# Substitutions in a minibinder against a bacterial PadR domain

A tyrosine projects from a helix in the N-terminal domain of a bacterial PadR transcription regulator, with a proline and a glycine one turn away and lysine- and arginine-bearing strands nearby. This surface is the target of a 73-residue helical minibinder. None of the binders described here has been made or assayed, and all structures and binding effects are predictions.

Target sequence: MIRDIFLGFIRVHLLYHASKEAIFGLDMIRELERHGYQLSPGTLYPILHKLESEGYLTSEKRVFSGKVRKYYRTSDSGNEALKMATIQVVELIREIGIN

Starting binder sequence: ELNFSREELLKVVLEFFYYQYGADEEELELIRKMSKREIENFMRLMREEMKEFLRKRGYLDILEELEEEEEEQ

A model of the two together, with the target as the first chain:
């Protein structure tokens, strides 16, 4: 149950950051650590994979230092999902009484 | 449960991250810390991509075991 709640927060974080710039998985591990989430690549990459399969992320491969890397960006439908999730987060905060 | 050692499965997952995702050395170091259970869960969550990778790389014994596990569910 708590894991499912945090999974939802992690998905929103990923959609937000990938909406601002193309993100490589290691960058996201480091960013999520700043927000208190300790994720391994073995946990993070399946989350990214599922967001892509659901159409919320797109990916592309780029050559960097002779190595192919997979970068993610938030799709148009992902941005819509992010907007809707943001509305629901605001509603939840107001209901719980946190200002 | 896959009937392979942690070290055997880890080698496959390291290759998977390197070739499919372009993991750098720092990221591979984090992957090396995964337990056998974590590795197996990762392979199951990424099942379809993992099966394609195992086939391409010739890990046919691991591929067969992963497919048999799927049928038992």
């Amino acid at each position: 149950m708590i894991r499912d709640i945090f999974l939802g927060f992690i998905r929103v974080h990923l959609l937000y950051h990938a909406s601002k710039e193309a993100i490589f998985g290691l960058d996201m591990i480091r960013e999520l650590e700043r927000h208190g989430y300790q994720l391994s690549p073995g946990t993070l990459y399946p989350i990214l994979h599922k967001l892509e399969s659901e159409g919320y992320l797109t990916s592309e491969k780029r050559v960097f230092s002779g190595k192919v890397r997979k970068y993610y960006r938030t799709s148009d439908s992902g941005n819509e999902a992010l907007k809707m999730a943001t509305i629901q987060v605001v509603e939840l905060i107001r209901e719980i009484g946190i200002n | 449960e896959l009937n392979f050692s942690r070290e055997e499965l880890l080698k496959v997952v390291l290759e998977f991250f390197y070739y499919q995702y372009g993991a750098d050395e720092e990221e591979l170091e984090l992957i090396r810390k995964m337990s056998k259970r974590e590795i197996e869960n990762f392979m199951r969550l990424m099942r379809e991509e993992m099966k394609e990778f195992l086939r391409k790389r010739g890990y046919l014994d691991i591929l067969e075991e992963l497919e048999e596990e799927e049928e038992e569910q």

In the starting model, the binder's first helix meets the target's tyrosine, Y45, and the following loop runs along target K67, V68 and R69. The second helix covers target L26 and P41, and the third lies over target G42, P46 and H49. Each variant is built on and compared with the template, the best design up to that point.

## A23I and E27A

Once A23I and E27A are introduced together, the predicted interaction with the target weakens sharply. In the template, the backbone of loop residue A23 hydrogen-bonds to target K67, while E27, in the second helix, rests against target F24, L26 and Y45 and hydrogen-bonds to the tyrosine. The variant cannot be placed reliably on the target, and this pairing alone does not show which substitution is responsible. Neither is retained.

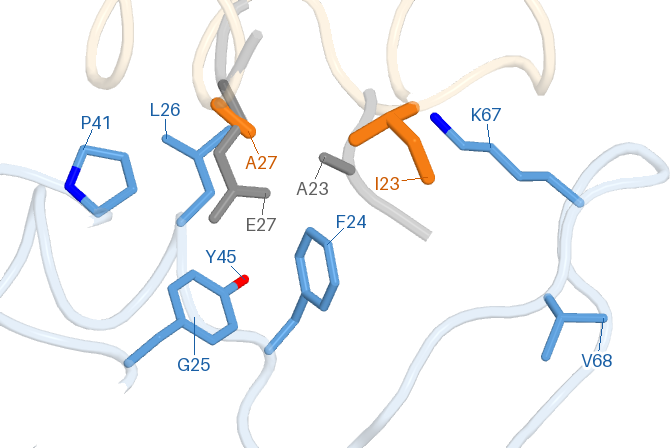
A23I and E27A overlaid on the template's pose near target L26, Y45 and K67, with old side chains in gray, new ones in orange and target residues in blue. Dashes in these pictures mark polar contacts in a single prediction; the text counts only contacts that most of the models share.

## M46H

The M46H variant is expected to bind the target less well. Binder M46, in the third helix, lies against target P46 and H49, and with histidine here the binding mode becomes uncertain. A rigid, polar ring may follow that surface less closely than a flexible, nonpolar chain. Methionine stays.

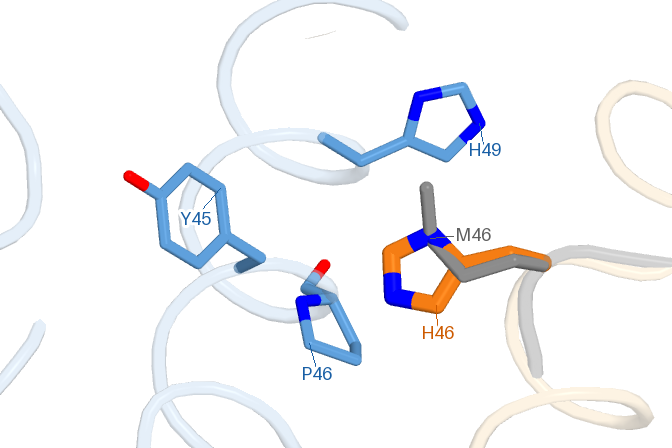
M46H overlaid on the template's pose beside target Y45, P46 and H49.

## G22V

With G22V in place, the binder falls far below the template in predicted binding. Loop residue G22 hydrogen-bonds through its backbone to target K67 and to the backbone of target V68. No dependable arrangement emerges for the variant. Valine branches right beside the main chain and may hinder the loop shape that these bonds require, so it is not kept.

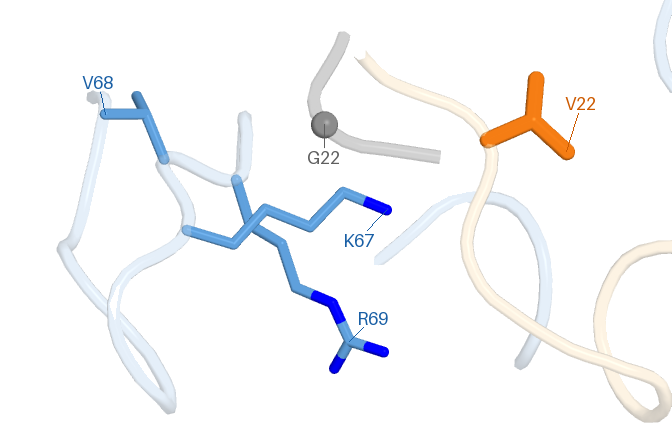
G22V overlaid on the template's pose next to target K67, V68 and R69.

## Y18W

Set against the template, the Y18W variant has about the same computed affinity. Both aromatic residues lean on target K67 from the first helix. The lysine's long aliphatic stem can lie against either ring, and the larger one apparently adds little. The template keeps tyrosine.

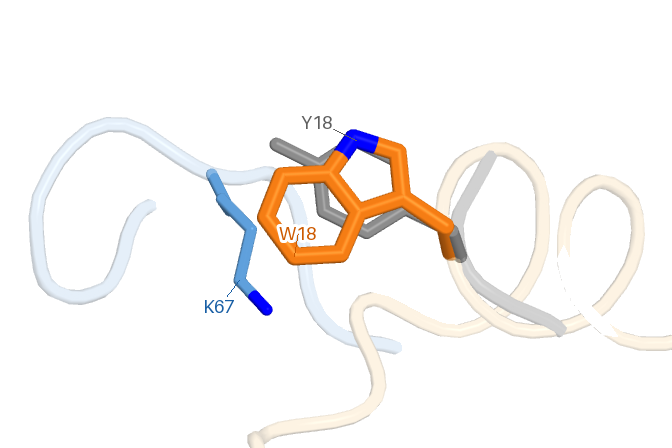
Y18W beside target K67.

## G22A

Put simply, G22A is predicted to make the binder hold the target less tightly. Alanine touches target V68 and R69 but lacks the glycine's backbone hydrogen bonds, and binder Y18 and A23 also lose their contacts with target K67. A methyl group seems too small to repay these losses, and glycine remains.

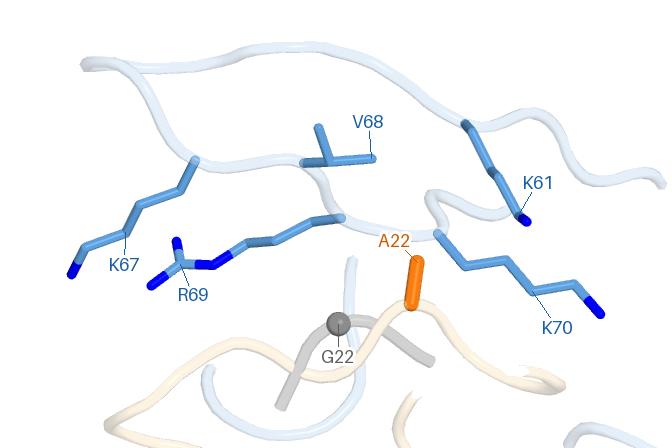
G22A with target K61, K67, V68, R69 and K70.

## A23M

After A23M is introduced, the modelled interaction persists at about the same strength. Position 23 exchanges its backbone bond to target K67 for side-chain contact with target L26 and Y45, and binder E27 gains a salt bridge to target R69. Meanwhile, binder G22 loses its bond to target V68, and binder E26 parts from target L26 and R30. The gains and losses appear to cancel, leaving the template unchanged.

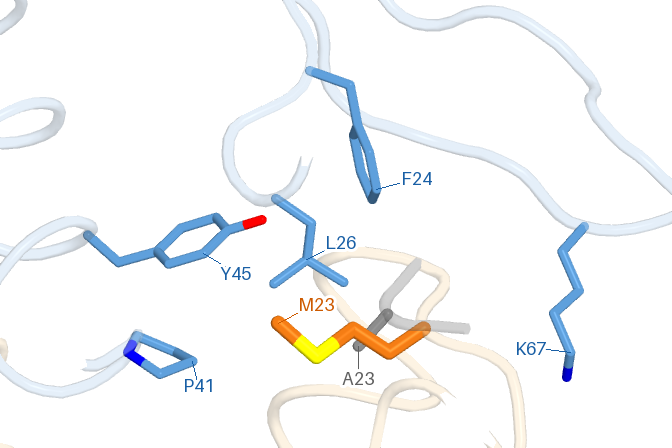
A23M among target F24, L26, P41, Y45 and K67.

## F17M

The F17M variant is predicted to bind the target better. Phenylalanine at this first-helix position touches target P41 and Y45, whereas methionine touches only Y45, so the contacts alone do not explain the gain. A slimmer, more flexible side chain may settle against the tyrosine with less strain. This variant becomes the template.

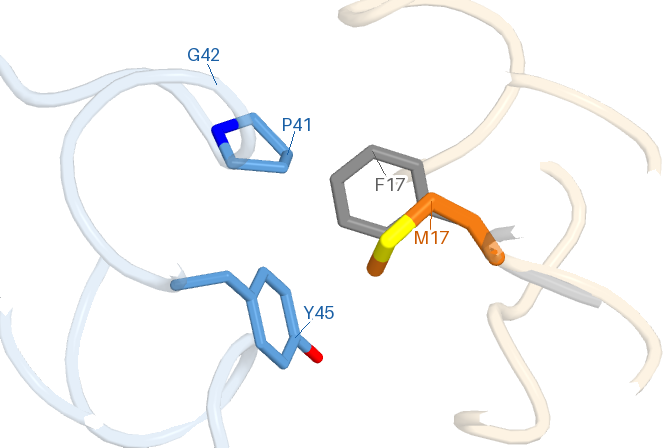
F17M near target P41, G42 and Y45.

## L45V

Carrying L45V, the binder underperforms the template in computed affinity. Leucine and valine both contact target P46 from the third helix, so no lost partner accounts for the decline. Valine's shorter reach or its lower preference for helices could contribute. The substitution is dropped.

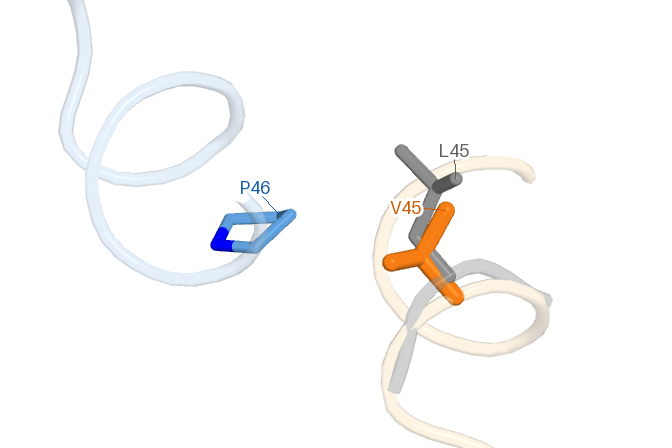
L45V against target P46.

## M17Y

Between the M17Y variant and the template, the variant is predicted to bind much more weakly. Binder M17 lies against target Y45, but the tyrosine variant finds no well-defined position on the target. Restoring a rigid ring, now lengthened by a hydroxyl, may crowd this part of the interface. Methionine is retained.

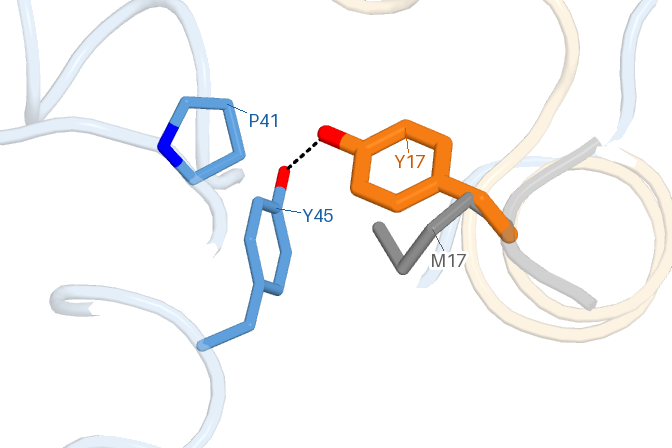
M17Y near target P41 and Y45.

## E27A

In short, E27A on its own is expected to loosen the binder's grip greatly. In the current template, E27 lies against target L26, P41 and Y45 and hydrogen-bonds to Y45. Alanine offers neither the reach nor the carboxylate, and the modelled complex becomes unreliable. This substitution could therefore be enough to explain the earlier result with A23I, whose own effect remains unknown. Glutamate stays.

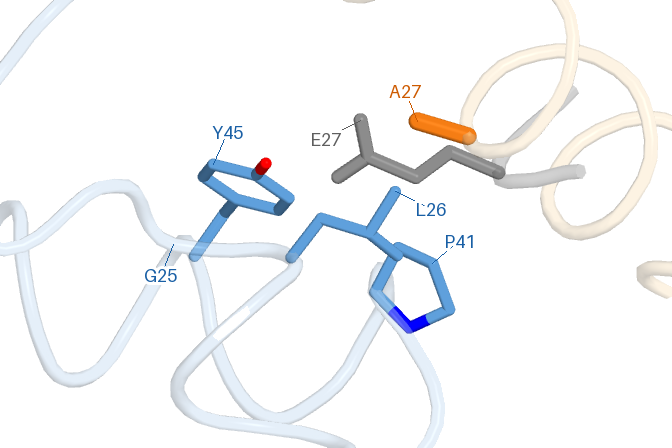
E27A among target G25, L26, P41 and Y45.

## D24E

Once D24E is made, the predicted interaction strengthens. Loop residue D24 forms a salt bridge with target R69, and glutamate preserves it while also reaching target L26. The extra methylene probably lets one side chain satisfy the charge and cover a nonpolar neighbor. D24E joins F17M in the template.

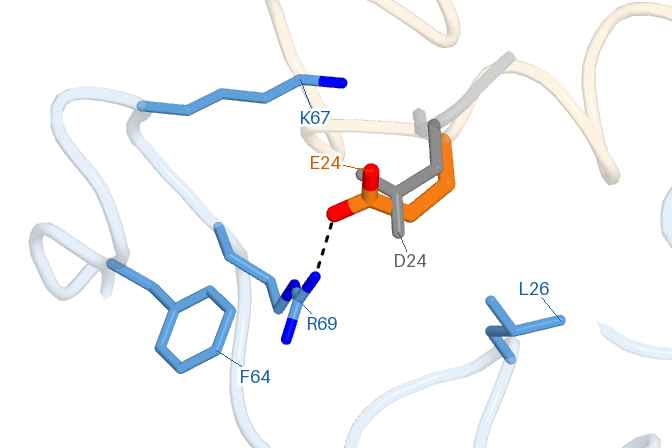
D24E with target L26, F64, K67 and R69.

## I31Y

The I31Y variant binds far worse, according to the prediction. Binder I31, in the second helix, sits against target P41, and with tyrosine the binder's placement is left in doubt. A compact aliphatic group suits the proline ring, whereas a long aromatic one plausibly has too little room. Isoleucine is kept.

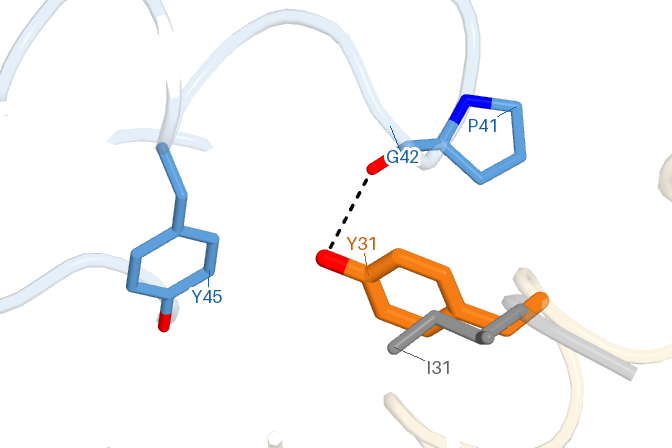
I31Y near target P41, G42 and Y45.

## E27M

With E27M in place, predicted binding drops far below that of the template. Methionine keeps the contacts with target L26, P41 and Y45 and adds target I29, while binder E26 gains contact with target L26. However, the hydrogen bond to target Y45 disappears, as does the one between binder G22 and target K67. Together with E27A, this suggests that nonpolar contact cannot stand in for the carboxylate. The template is unchanged.

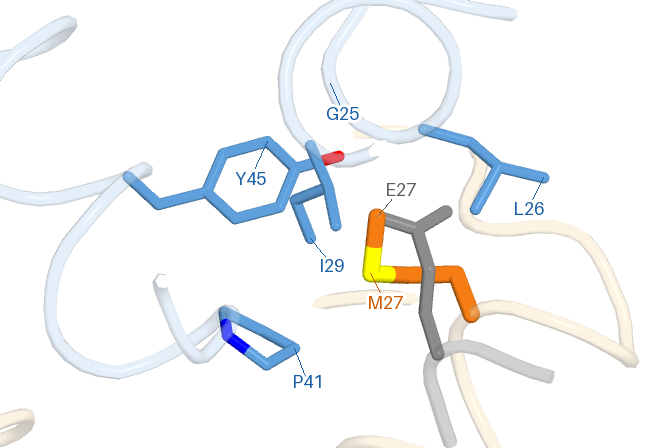
E27M among target L26, I29, P41 and Y45.

## L45E and E49P

Compared with the template, the variant combining L45E and E49P is predicted to bind much more tightly. Both positions belong to the third helix. Binder E45 contacts target P46, as leucine did. Binder P49 still touches target H49 but gives up the glutamate's hydrogen bond to that histidine and its salt bridge to target K70.

These contacts do not explain the improvement. Proline usually bends or interrupts a helix, and the pair changes the local distribution of charge, but neither substitution is examined alone and neither can be given the credit. Both enter the template.

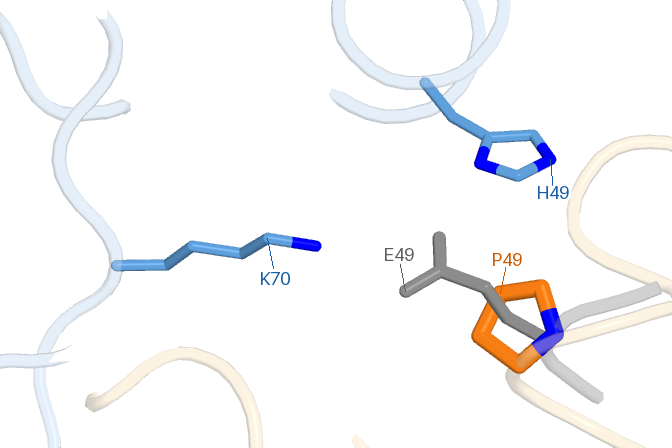
E49P beside target H49 and K70.

## M17Y with E24, E45 and P49 present

Put plainly, M17Y on the updated template is expected to leave the binder far less firmly attached. The tyrosine contacts target Y45, as methionine does, and adds a hydrogen bond to the backbone of target P41, while binder E24 gains close contact with target R69. Yet binder Y18 and A23 lose target K67, and binder E27 loses target P41. The ring seems to fit only by displacing its neighbors, which agrees with the earlier M17Y result. Methionine again remains.

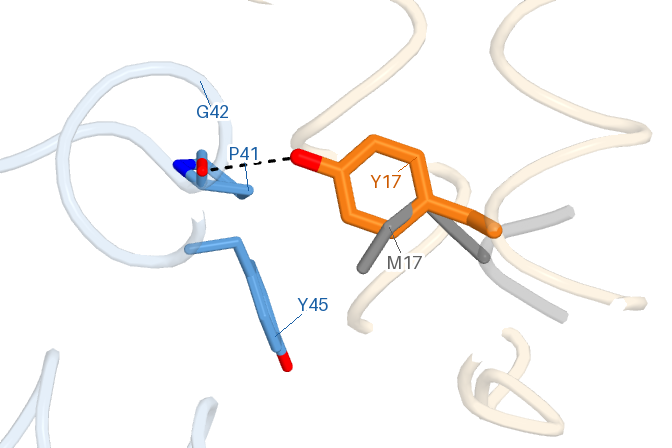
M17Y with target P41, G42 and Y45.

## G22Y

When G22Y is introduced, the computed strength of the interaction is essentially unaltered. As with alanine, the glycine's backbone bonds are lost, along with the contacts of binder Y18 and A23 to target K67. Tyrosine, however, extends across target K61 as well as V68 and R69. This broader coverage may offset the losses, so glycine is not the only workable residue here, although the template keeps it.

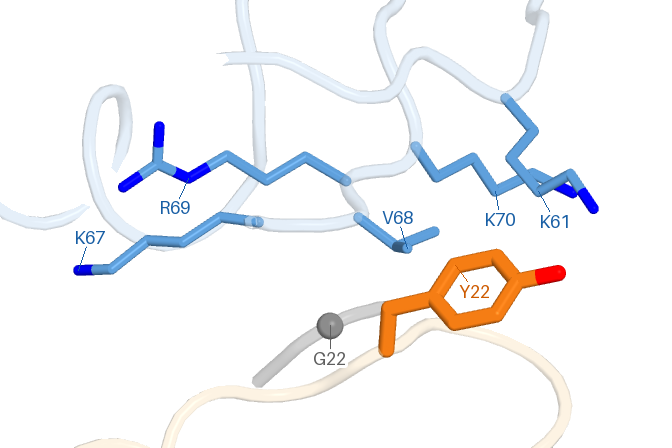
G22Y with target K61, K67, V68, R69 and K70.

## Y21W

The Y21W variant is predicted to bind far less well. Either ring contacts target Y45 and K70 from the first helix, but with tryptophan, binder G22 loses its backbone bond to target V68 and binder M34 leaves target G42. The bulkier indole may wedge the partners apart where the target's helix and strand meet. Tyrosine stays.

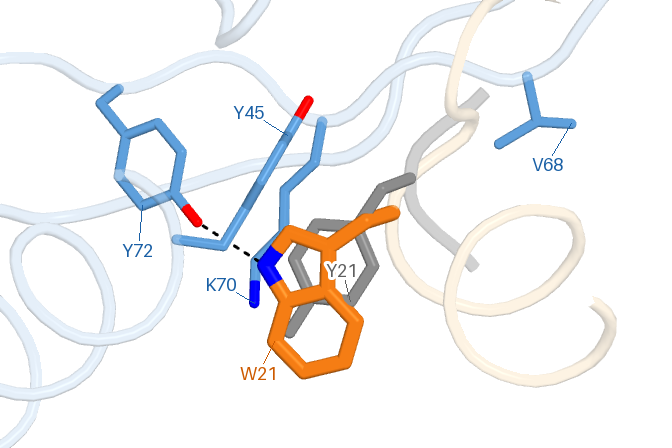
Y21W among target Y45, V68, K70 and Y72.

## M34G

With M34G, the binder falls short of the template in predicted affinity. M34, in the loop after the second helix, covers target G42, whereas glycine makes no lasting contact. A glycine on the target leaves open surface that a long side chain can fill, and uncovering it, perhaps also loosening the binder's loop, is the likely cost. The substitution is not adopted.

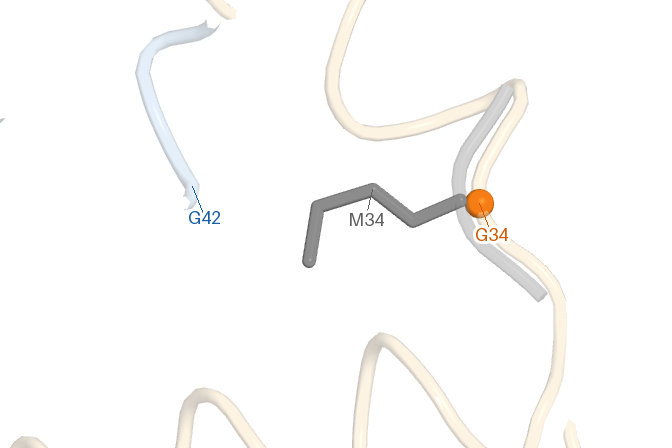
M34G near target G42.

## Q20E

The Q20E variant and the template are modelled as binding about equally. At this first-helix position, a hydrogen bond to target K61 becomes a salt bridge, while binder M34 loses contact with target G42. Charge pairs open to solvent often add little over a neutral hydrogen bond, and the lost contact may absorb any gain. Glutamine is retained.

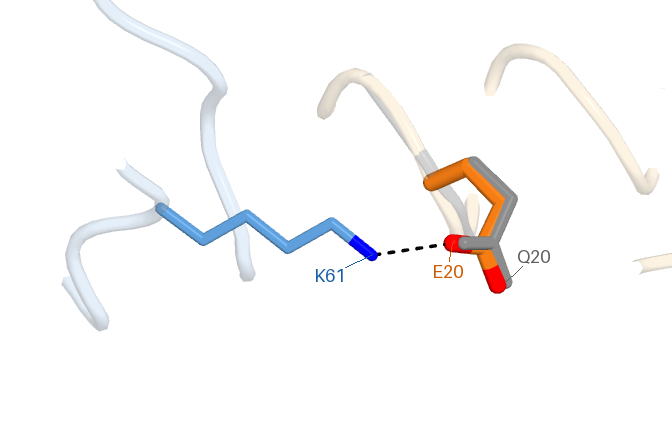
Q20E beside target K61.

## The resulting design

The best design carries F17M, D24E, L45E and E49P. Its predicted binding is far stronger than that of the starting binder, and its interface is modelled with confidence.

Final binder sequence: ELNFSREELLKVVLEFMYYQYGAEEEELELIRKMSKREIENFMREMREPMKEFLRKRGYLDILEELEEEEEEQ

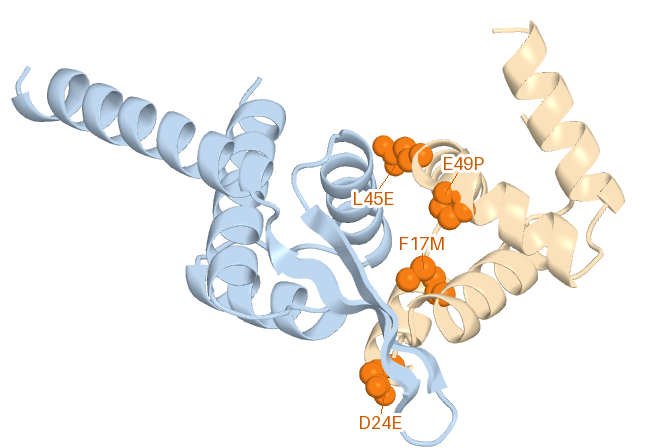
The whole final complex, with the target in pale blue, the binder in pale orange and the side chains that differ from the start as orange spheres.

## What the target wants from a binder

The predictions favor a closely fitted group of side chains around target Y45. Binder position 27 does best as a glutamate that hydrogen-bonds to the tyrosine, position 17 as methionine rather than an aromatic residue, and position 21 as tyrosine rather than tryptophan. Along the target's P41, G42, P46 and H49, they favor nonpolar cover from binder I31, M34 and M46. The combination of binder E45 and P49 is strongly preferred, for reasons that remain unresolved.

At the target's strands, the predictions favor a glutamate at binder position 24, which in the final model touches target L26 and forms salt bridges with target K67 and R69. Position 22 can be a glycine that supplies backbone hydrogen bonds or a tyrosine that covers the strands instead. Positions 18, 20 and 23 tolerate tryptophan, glutamate and methionine, respectively, without clear benefit.

The changes to avoid, as modelled, are larger rings at binder positions 17, 21 and 31, loss of the carboxylate at 27, alanine or valine at 22, glycine at 34, valine at 45 and histidine at 46. An added contact tends not to help when it costs the hydrogen bonds to target Y45, K67 or V68.